The target is a phosphopantetheine attachment site from Flavobacteriaceae.

Target sequence, possibly one domain of the protein: MKSEELSVKSHKLWSDVLSNEKINREEDFFDQGGTSLSLIELISKTKEHFSVSLKASDFEEGLSLEIYEGLILKSMNKEPQKVV

Starting nanobody, numbered sequentially along the chain: QVQLQESGGGLVQAGGSLRLSCAASGTILSLVAVGWYRQAPGKERELVAGISSEGRTLYADSVKSRFTISRDNAKNTVYLQMNSLKPEDTAVYYCAAFDFGGGLREYWGQGTQVTVSS

Co-folded model of the target and the binder:
Amino acid sequence: MKSEELSVKSHKLWSDVLSNEKINREEDFFDQGGTSLSLIELISKTKEHFSVSLKASDFEEGLSLEIYEGLILKSMNKEPQKVV
Amino acid sequence: QVQLQESGGGLVQAGGSLRLSCAASGTILSLVAVGWYRQAPGKERELVAGISSEGRTLYADSVKSRFTISRDNAKNTVYLQMNSLKPEDTAVYYCAAFDFGGGLREYWGQGTQVTVSS
């Protein structure tokens, strides 16, 4: 997946989950209106849209859109189609 | 130590109802989101319903209007009321707690089998 394509998809997903059209790429998810429930929704939709299974422990260093995209790219660089 | 124990699963005929319980030890309900997940044979685990610490809820489209998540804070227990059950609801059901206020921890129960016969 190209960087531009990921940026567009992830921005839209975060906007939908947070109900906010303006997403700051460096601000933490919880500082932009995120809640525990919206994070569960984000993780679920990330699996749906990117086939990436994120865990709460993946966010120990923080959760900005920039960090989120890095996690997705890291997961995608591990051969995408070994799903059972 | 946070521990989650699911109960209430079993065999039920299509159209029937079951209520699952997830009893927790620790202070999960004051600070955490709780989700019910299910895993059918040969499928990945999926979110079925969630409830926030503030009581907001969400549901997967496949179970909307048939399932209801609720919480009893006095009993430190979360419920999943499952009505109008279908054979495709057959799965192992797990509860999970997500503590994002104190260190980004997630906790999972052992699961309870739900089998819906036609």
């Amino acid at each position: 997946m190209k960087s531009e394509e990921l940026s567009v998809k992830s921005h839209k997903l975060w906007s939908d989950v947070l109900s906010n059209e303006k997403i700051n790429r460096e601000e933490d998810f919880f500082d932009q209106g995120g809640t525990s429930l919206s994070l569960i929704e984000l993780i679920s939709k990330t699996k749906e849209h990117f086939s990436v299974s994120l865990k709460a422990s993946d966010f120990e260093e923080g959760l900005s859109l920039e960090i989120y995209e890095g996690l997705i790219l890291k997961s995608m660089n591990k051969e995408p189609q070994k799903v059972v | 130590q946070v521990q989650l124990q699911e109960s209430g699963g079993g065999l039920v005929q299509a159209g029937g109802s079951l209520r699952l319980s997830c009893a927790a030890s620790g202070t999960i309900l004051s600070l955490v989101a709780v989700g019910w997940y299910r895993q059918a044979p040969g499928k990945e685990r999926e979110l079925v319903a969630g409830i926030s610490s503030e009581g907001r809820t969400l549901y997967a489209d496949s179970v909307k209007s048939r399932f209801t998540i609720s919480r009893d804070n006095a009993k430190n227990t979360v419920y999943l009321q499952m009505n109008s059950l279908k054979p495709e609801d057959t799965a192992v059901y797990y509860c999970a707690a997500f503590d994002f206020g104190g260190g980004l921890r997630e906790y999972w129960g052992q699961g309870t089998q739900v089998t819906v016969s036609s």

All structures and binding effects described here were computed, not measured.

The first design made the binder substitutions Ala33→Gln/Leu104→Pro. Ala33, in CDR1, had packed against the target's helical Ser36 and Ile40, and Leu104, in CDR3, against its Glu60. Predicted affinity decreased, and the starting sequence remained the parent. No reliable binding pose emerged. Glutamine may have been too long for the site, or proline may have distorted CDR3.

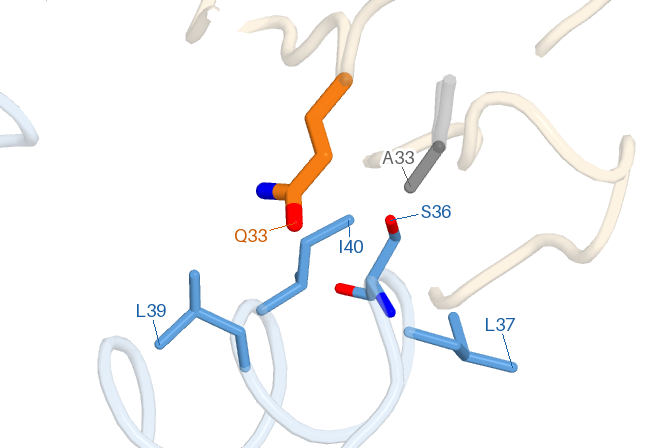
Ala33→Gln near target Ser36, Leu37, Leu39 and Ile40, with the old side chain gray, the new one orange and target residues blue. Only one of the repeated predictions is pictured each time, with dashes for its possible hydrogen bonds; the text follows the consensus of the predictions, so the two can differ.

Ala33→Thr changed the same neighbor of target Ser36 and Ile40, this time alone. It was predicted to stabilize the complex, and this design became the parent. Threonine kept the contact with Ser36 and met Leu37 in place of Ile40. Its compact side chain, bearing a hydroxyl and a methyl, probably suited a spot where a polar residue adjoins a hydrophobic one.

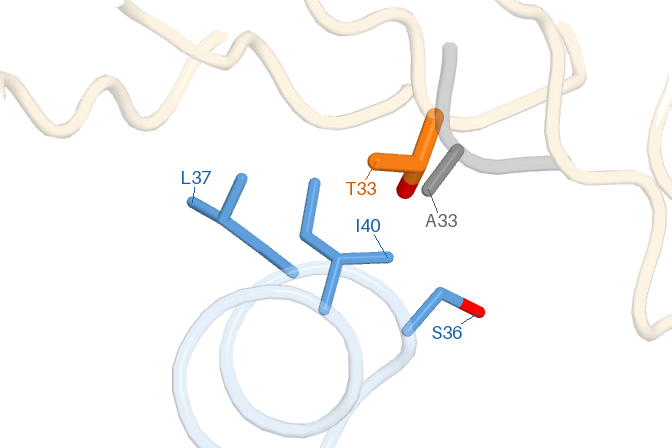
Ala33→Thr beside target Ser36, Leu37 and Ile40.

Thr57→Ile/Leu104→Val altered a CDR2 residue that only grazed target Leu37 and a CDR3 residue that now lay against target Ala56 and Glu60. The pair was predicted to be harmful and was dropped. Both new residues kept the same partners, so the contacts did not explain the loss, although the shorter valine may have filled its space less well.

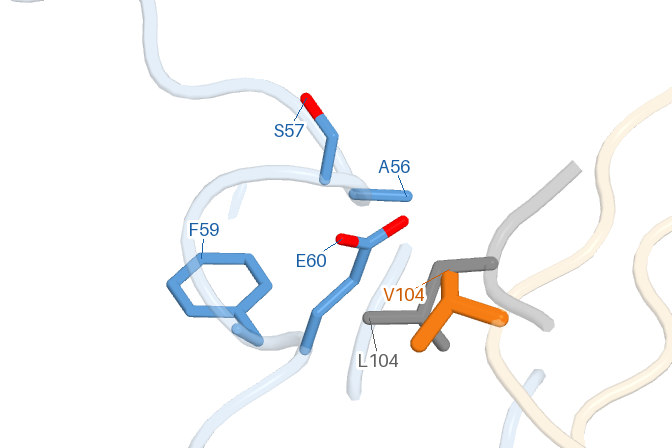
Leu104→Val with target Ala56, Ser57, Phe59 and Glu60.

In CDR2, Ile51→Thr/Ser52→Thr replaced a residue at the fringe of target Leu37 and one packed directly against it. Predicted affinity decreased sharply, and the parent stood. The nanobody could not be placed with confidence. Ile51 usually points into a nanobody's core, so a polar replacement might have loosened the loop, while a branch at position 52 might have crowded Leu37.

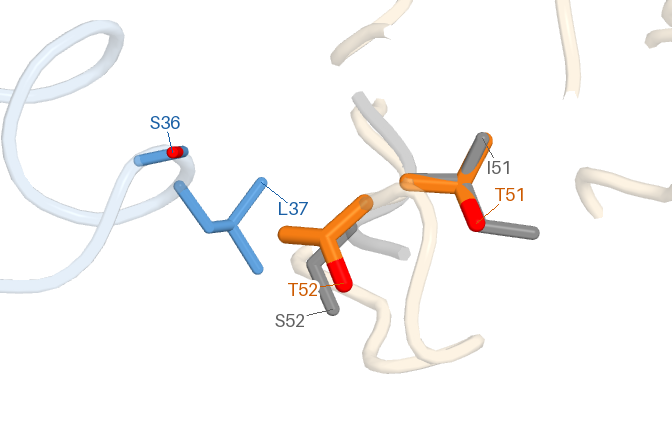
Ile51→Thr/Ser52→Thr near target Ser36 and Leu37.

Gly50→Phe/Ile51→Leu changed adjacent CDR2 residues, each in only faint contact with target Leu37. The design was predicted to destabilize the complex severely and was discarded. It had no dependable pose. An aromatic ring needs far more room than glycine, making a clash with the target helix plausible, though the leucine could also have contributed.

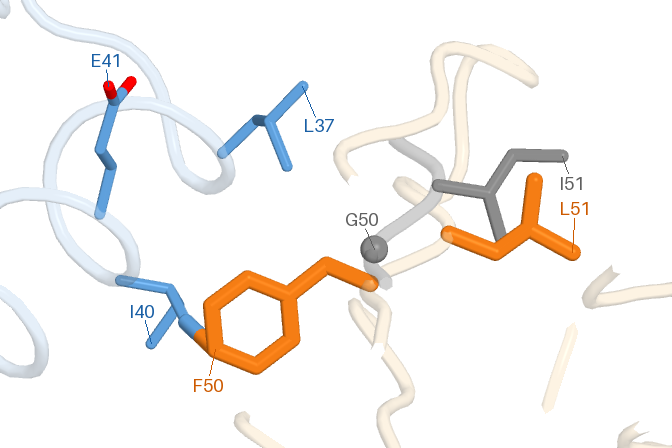
Gly50→Phe/Ile51→Leu facing target Leu37, Ile40 and Glu41.

Gly50→Ser/Ser52→Thr enlarged two binder residues only modestly. Gly50 had brushed target Leu37, and Ser52 had rested on it. A large decrease in predicted affinity left the parent unchanged. Again the binding mode was uncertain, suggesting that this face of CDR2 had little room to spare, without showing which substitution mattered.

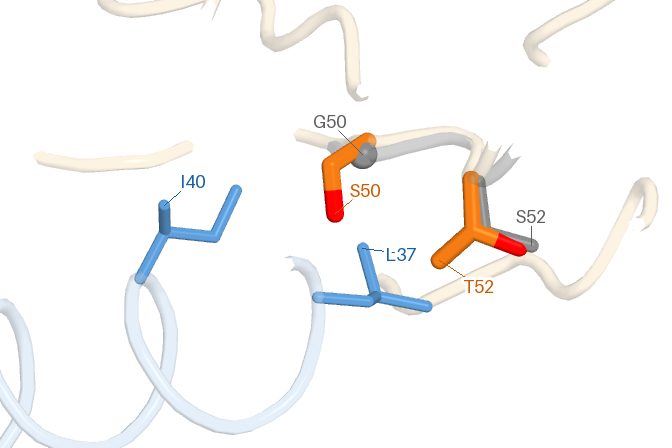
Gly50→Ser/Ser52→Thr, laid onto the parent's pose, with target Leu37 and Ile40.

Thr33→Ala/Arg56→Leu restored the original CDR1 residue and removed a CDR2 charge. Thr33 had packed on target Ser36 and Leu37, while Arg56 had lightly touched Thr35 and Leu37. Together the substitutions were predicted to be very harmful, and neither was kept. No convincing pose was found. Giving up threonine's earlier gain probably contributed, but alanine had supported a pose in the starting design, so the loss of Arg56 may have mattered too.

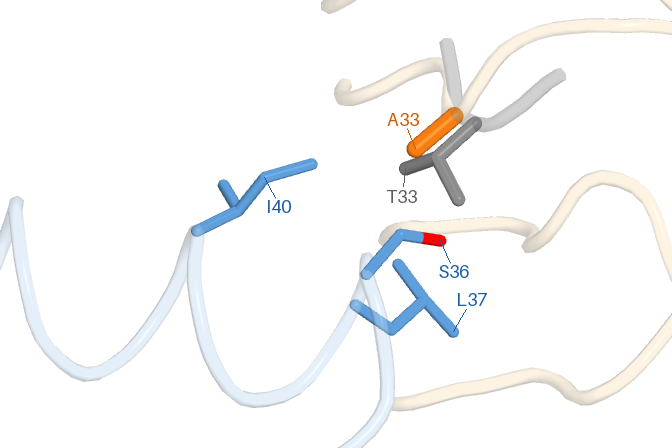
Thr33→Ala beside target Ser36, Leu37 and Ile40.

Ser52→Asp/Leu104→Met changed the CDR2 residue against target Leu37 and the CDR3 residue against target Ala56 and Glu60. Predicted affinity increased, and both substitutions joined Thr33 in the new parent. Asp52 still packed on Leu37, while Met104 lay on Ala56 and reached Phe59. A flexible, unbranched methionine can extend to an aromatic ring that leucine misses. That offered a reasonable explanation, but aspartate's share of the gain could not be separated.

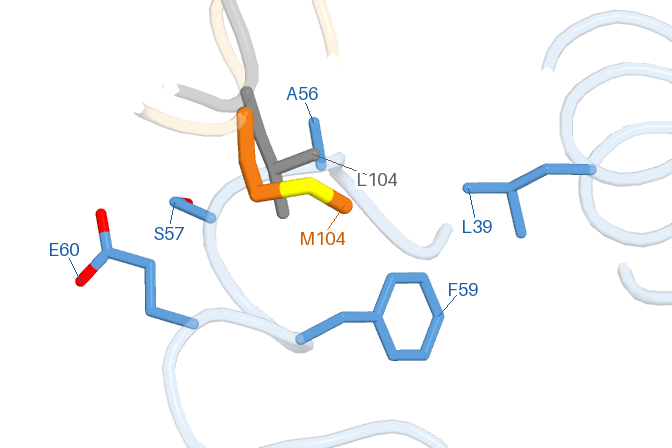
Leu104→Met with target Leu39, Ala56, Ser57, Phe59 and Glu60.

Next came Ile51→Phe/Asp52→Asn, at binder positions that respectively skimmed and pressed on target Leu37. The complex was predicted to be much less stable, so the parent was retained. Both contacts persisted, and binder Thr33 even gained a hydrogen bond to target Ser36. The contacts therefore left the loss unexplained. Bulk at position 51 or the missing charge at 52 may have outweighed the new bond.

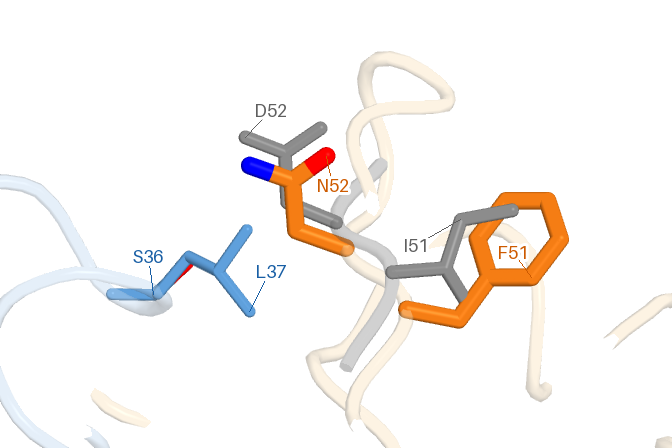
Ile51→Phe/Asp52→Asn near target Ser36 and Leu37.

Glu106→Leu replaced a CDR3 side chain that hydrogen-bonded to the backbone of target Ala56. This single substitution was predicted to be strongly harmful and was not carried forward. The model no longer settled on a trustworthy pose. Leucine cannot hydrogen-bond through its side chain, so the result suggested that glutamate anchored CDR3 by satisfying an exposed backbone group.

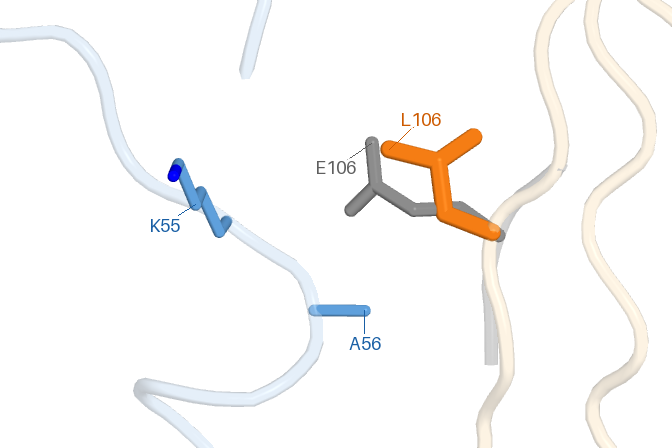
Glu106→Leu, laid onto the parent's pose, with target Lys55 and Ala56.

Ile28→Asp/Gly101→Arg put charges into CDR1 and CDR3, at positions with no steady contact with the target. The pair was predicted to be helpful, and the design became the parent. Neither new residue made a lasting contact, and binder Phe100 lost its packing on target Ile40, so the contacts did not account for the gain. An indirect effect on loop shape or overall electrostatics was possible.

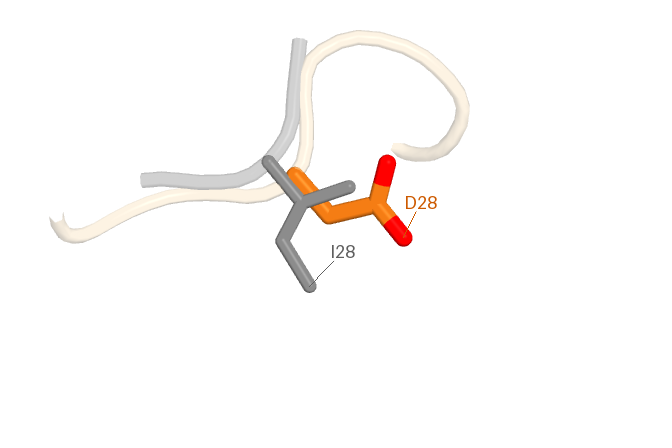
Ile28→Asp, with no target residue close enough to be drawn.

Asp52→Leu/Met104→Ile placed branched hydrophobic residues at two interface positions. Asp52 had packed on target Leu37, and Met104 in this parent covered target Ala56, Phe59 and Glu60. Predicted affinity decreased steeply, and the design was set aside. Its pose was unreliable. Although leucine might seem a natural partner for Leu37, it may have disrupted a polar role within CDR2, and isoleucine may have lacked methionine's reach.

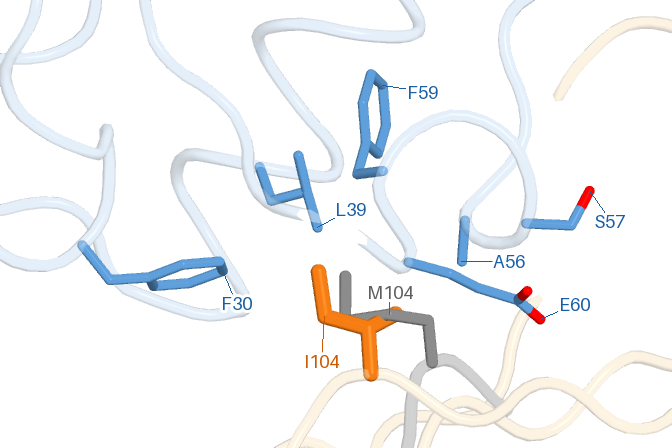
Met104→Ile with target Phe30, Leu39, Ala56, Ser57, Phe59 and Glu60.

Asp52→Ser/Phe98→Tyr returned serine to the position against target Leu37 and added a hydroxyl to the CDR3 ring resting on target Ile40. These substitutions were predicted to destabilize the complex, and the parent stayed. Both residues held the same contacts, which gave no clear explanation. Aspartate may have been preferable to serine, or the tyrosine hydroxyl may have been poorly accommodated near a hydrophobic surface.

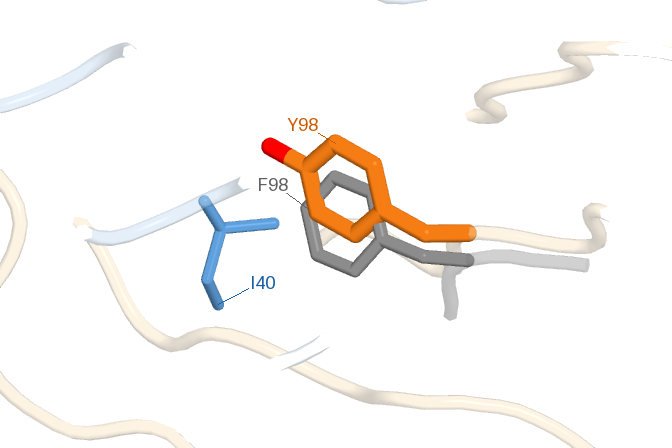
Phe98→Tyr beside target Ile40.

Gly50→Ser was then tested alone, at the CDR2 position that just reached target Leu37. Predicted affinity decreased greatly, so glycine was kept. Serine made marginal contact with Leu37 and Ile40, while binder Thr33 lost its packing on target Ser36. Even a small side chain apparently shifted the helix away from its seat. This agreed with both earlier designs that replaced Gly50, and showed that a residue with little contact could still matter, probably by leaving space.

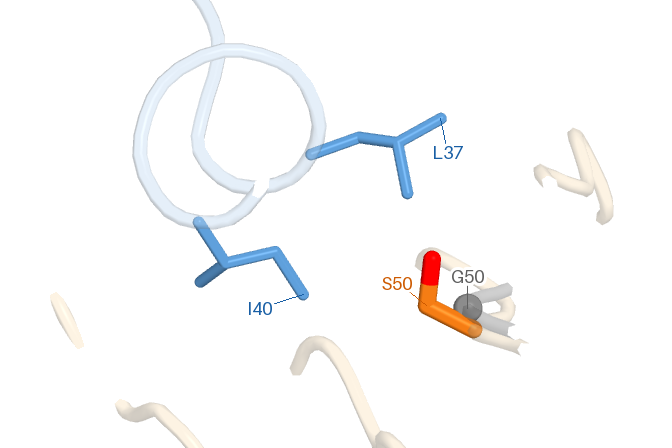
Gly50→Ser facing target Leu37 and Ile40.

Thr33→Phe/Phe98→His changed the binder's contacts with target Ser36 and Leu37 in CDR1 and with target Ile40 in CDR3. The combination was predicted to be highly destabilizing and was not adopted. No well-defined pose remained. Phenylalanine probably overfilled a site that had accommodated alanine and threonine, and histidine offered Ile40 a smaller, more polar partner. Either could have been responsible.

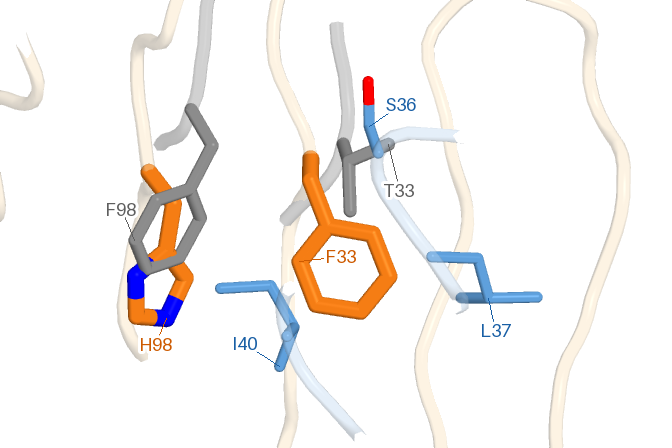
Thr33→Phe/Phe98→His with target Ser36, Leu37 and Ile40.

Asp52→Leu/Met104→Tyr again changed the binder residue on target Leu37, together with the one spanning target Ala56, Phe59 and Glu60. Predicted affinity decreased markedly, leaving the parent in place. The complex could not be modelled confidently. Leu52 had now appeared in two designs with large predicted losses, making it a suspect, but both also removed Met104, and a rigid tyrosine may have fitted that site poorly.

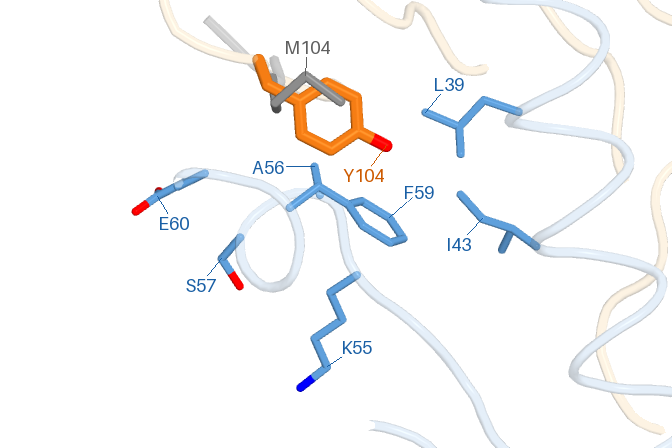
Met104→Tyr with target Leu39, Ile43, Lys55, Ala56, Ser57, Phe59 and Glu60.

Phe100→Asn replaced a CDR3 ring that packed across target Ser36, Leu39 and Ala56. It was predicted to be harmful, and phenylalanine was retained. Asparagine touched target Phe30 instead, and binder Met104 lost its contacts with target Phe59 and Glu60. The ring thus appeared both to cover a largely nonpolar patch and to help hold the rest of CDR3 in position.

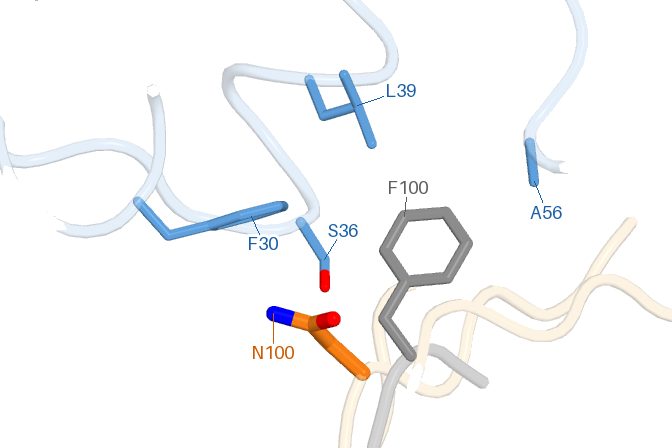
Phe100→Asn with target Phe30, Ser36, Leu39 and Ala56.

The best design overall carried Ile28→Asp/Ala33→Thr/Ser52→Asp/Gly101→Arg/Leu104→Met. Its predicted affinity was far higher than that of the starting nanobody, and its interface was modelled with moderate confidence.

Final sequence: QVQLQESGGGLVQAGGSLRLSCAASGTDLSLVTVGWYRQAPGKERELVAGIDSEGRTLYADSVKSRFTISRDNAKNTVYLQMNSLKPEDTAVYYCAAFDFRGGMREYWGQGTQVTVSS

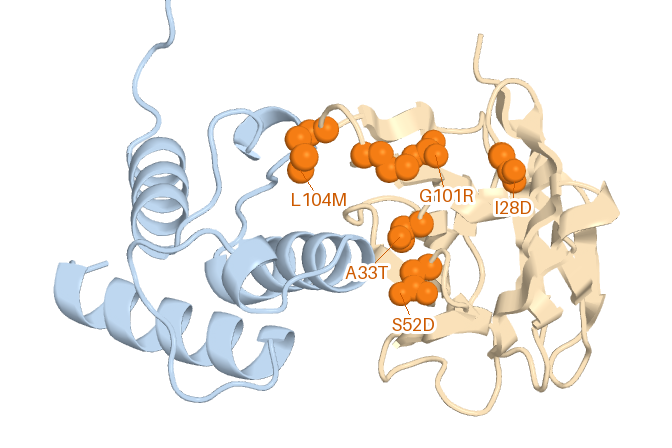
The whole final complex, with the target pale blue, the binder pale orange and the side chains that differ from the start as orange spheres.

The predictions favored a close fit around the target helix bearing Ser36, Leu37 and Ile40. On the binder, this meant a compact threonine at 33, glycine at 50 to leave room, and phenylalanine at 98 against Ile40. Short, polar Asp52 lay against Leu37 in the best design, though it was never tested alone. Binder Leu58 also packed on target Leu37, Leu47 lay on target Ile40 and Ser44, and Glu44 and Arg45 met target Lys47, the arginine through a backbone hydrogen bond. These supporting residues were never varied.

Around target Leu39, Ala56, Phe59 and Glu60, the predictions favored a large hydrophobic ring at binder position 100, flexible methionine at 104, and glutamate at 106 to hydrogen-bond with the Ala56 backbone. Met104, like the noncontacting Asp28 and Arg101, was supported only as part of a pair.

The clearest changes to avoid, by these predictions, were adding a side chain at 50, making 100 small and polar, and removing the hydrogen-bonding group at 106. Paired substitutions also argued, less directly, against large residues at 33, replacing Ile51, branched side chains at 52, more polar rings at 98, and β-branched or rigid residues at 104.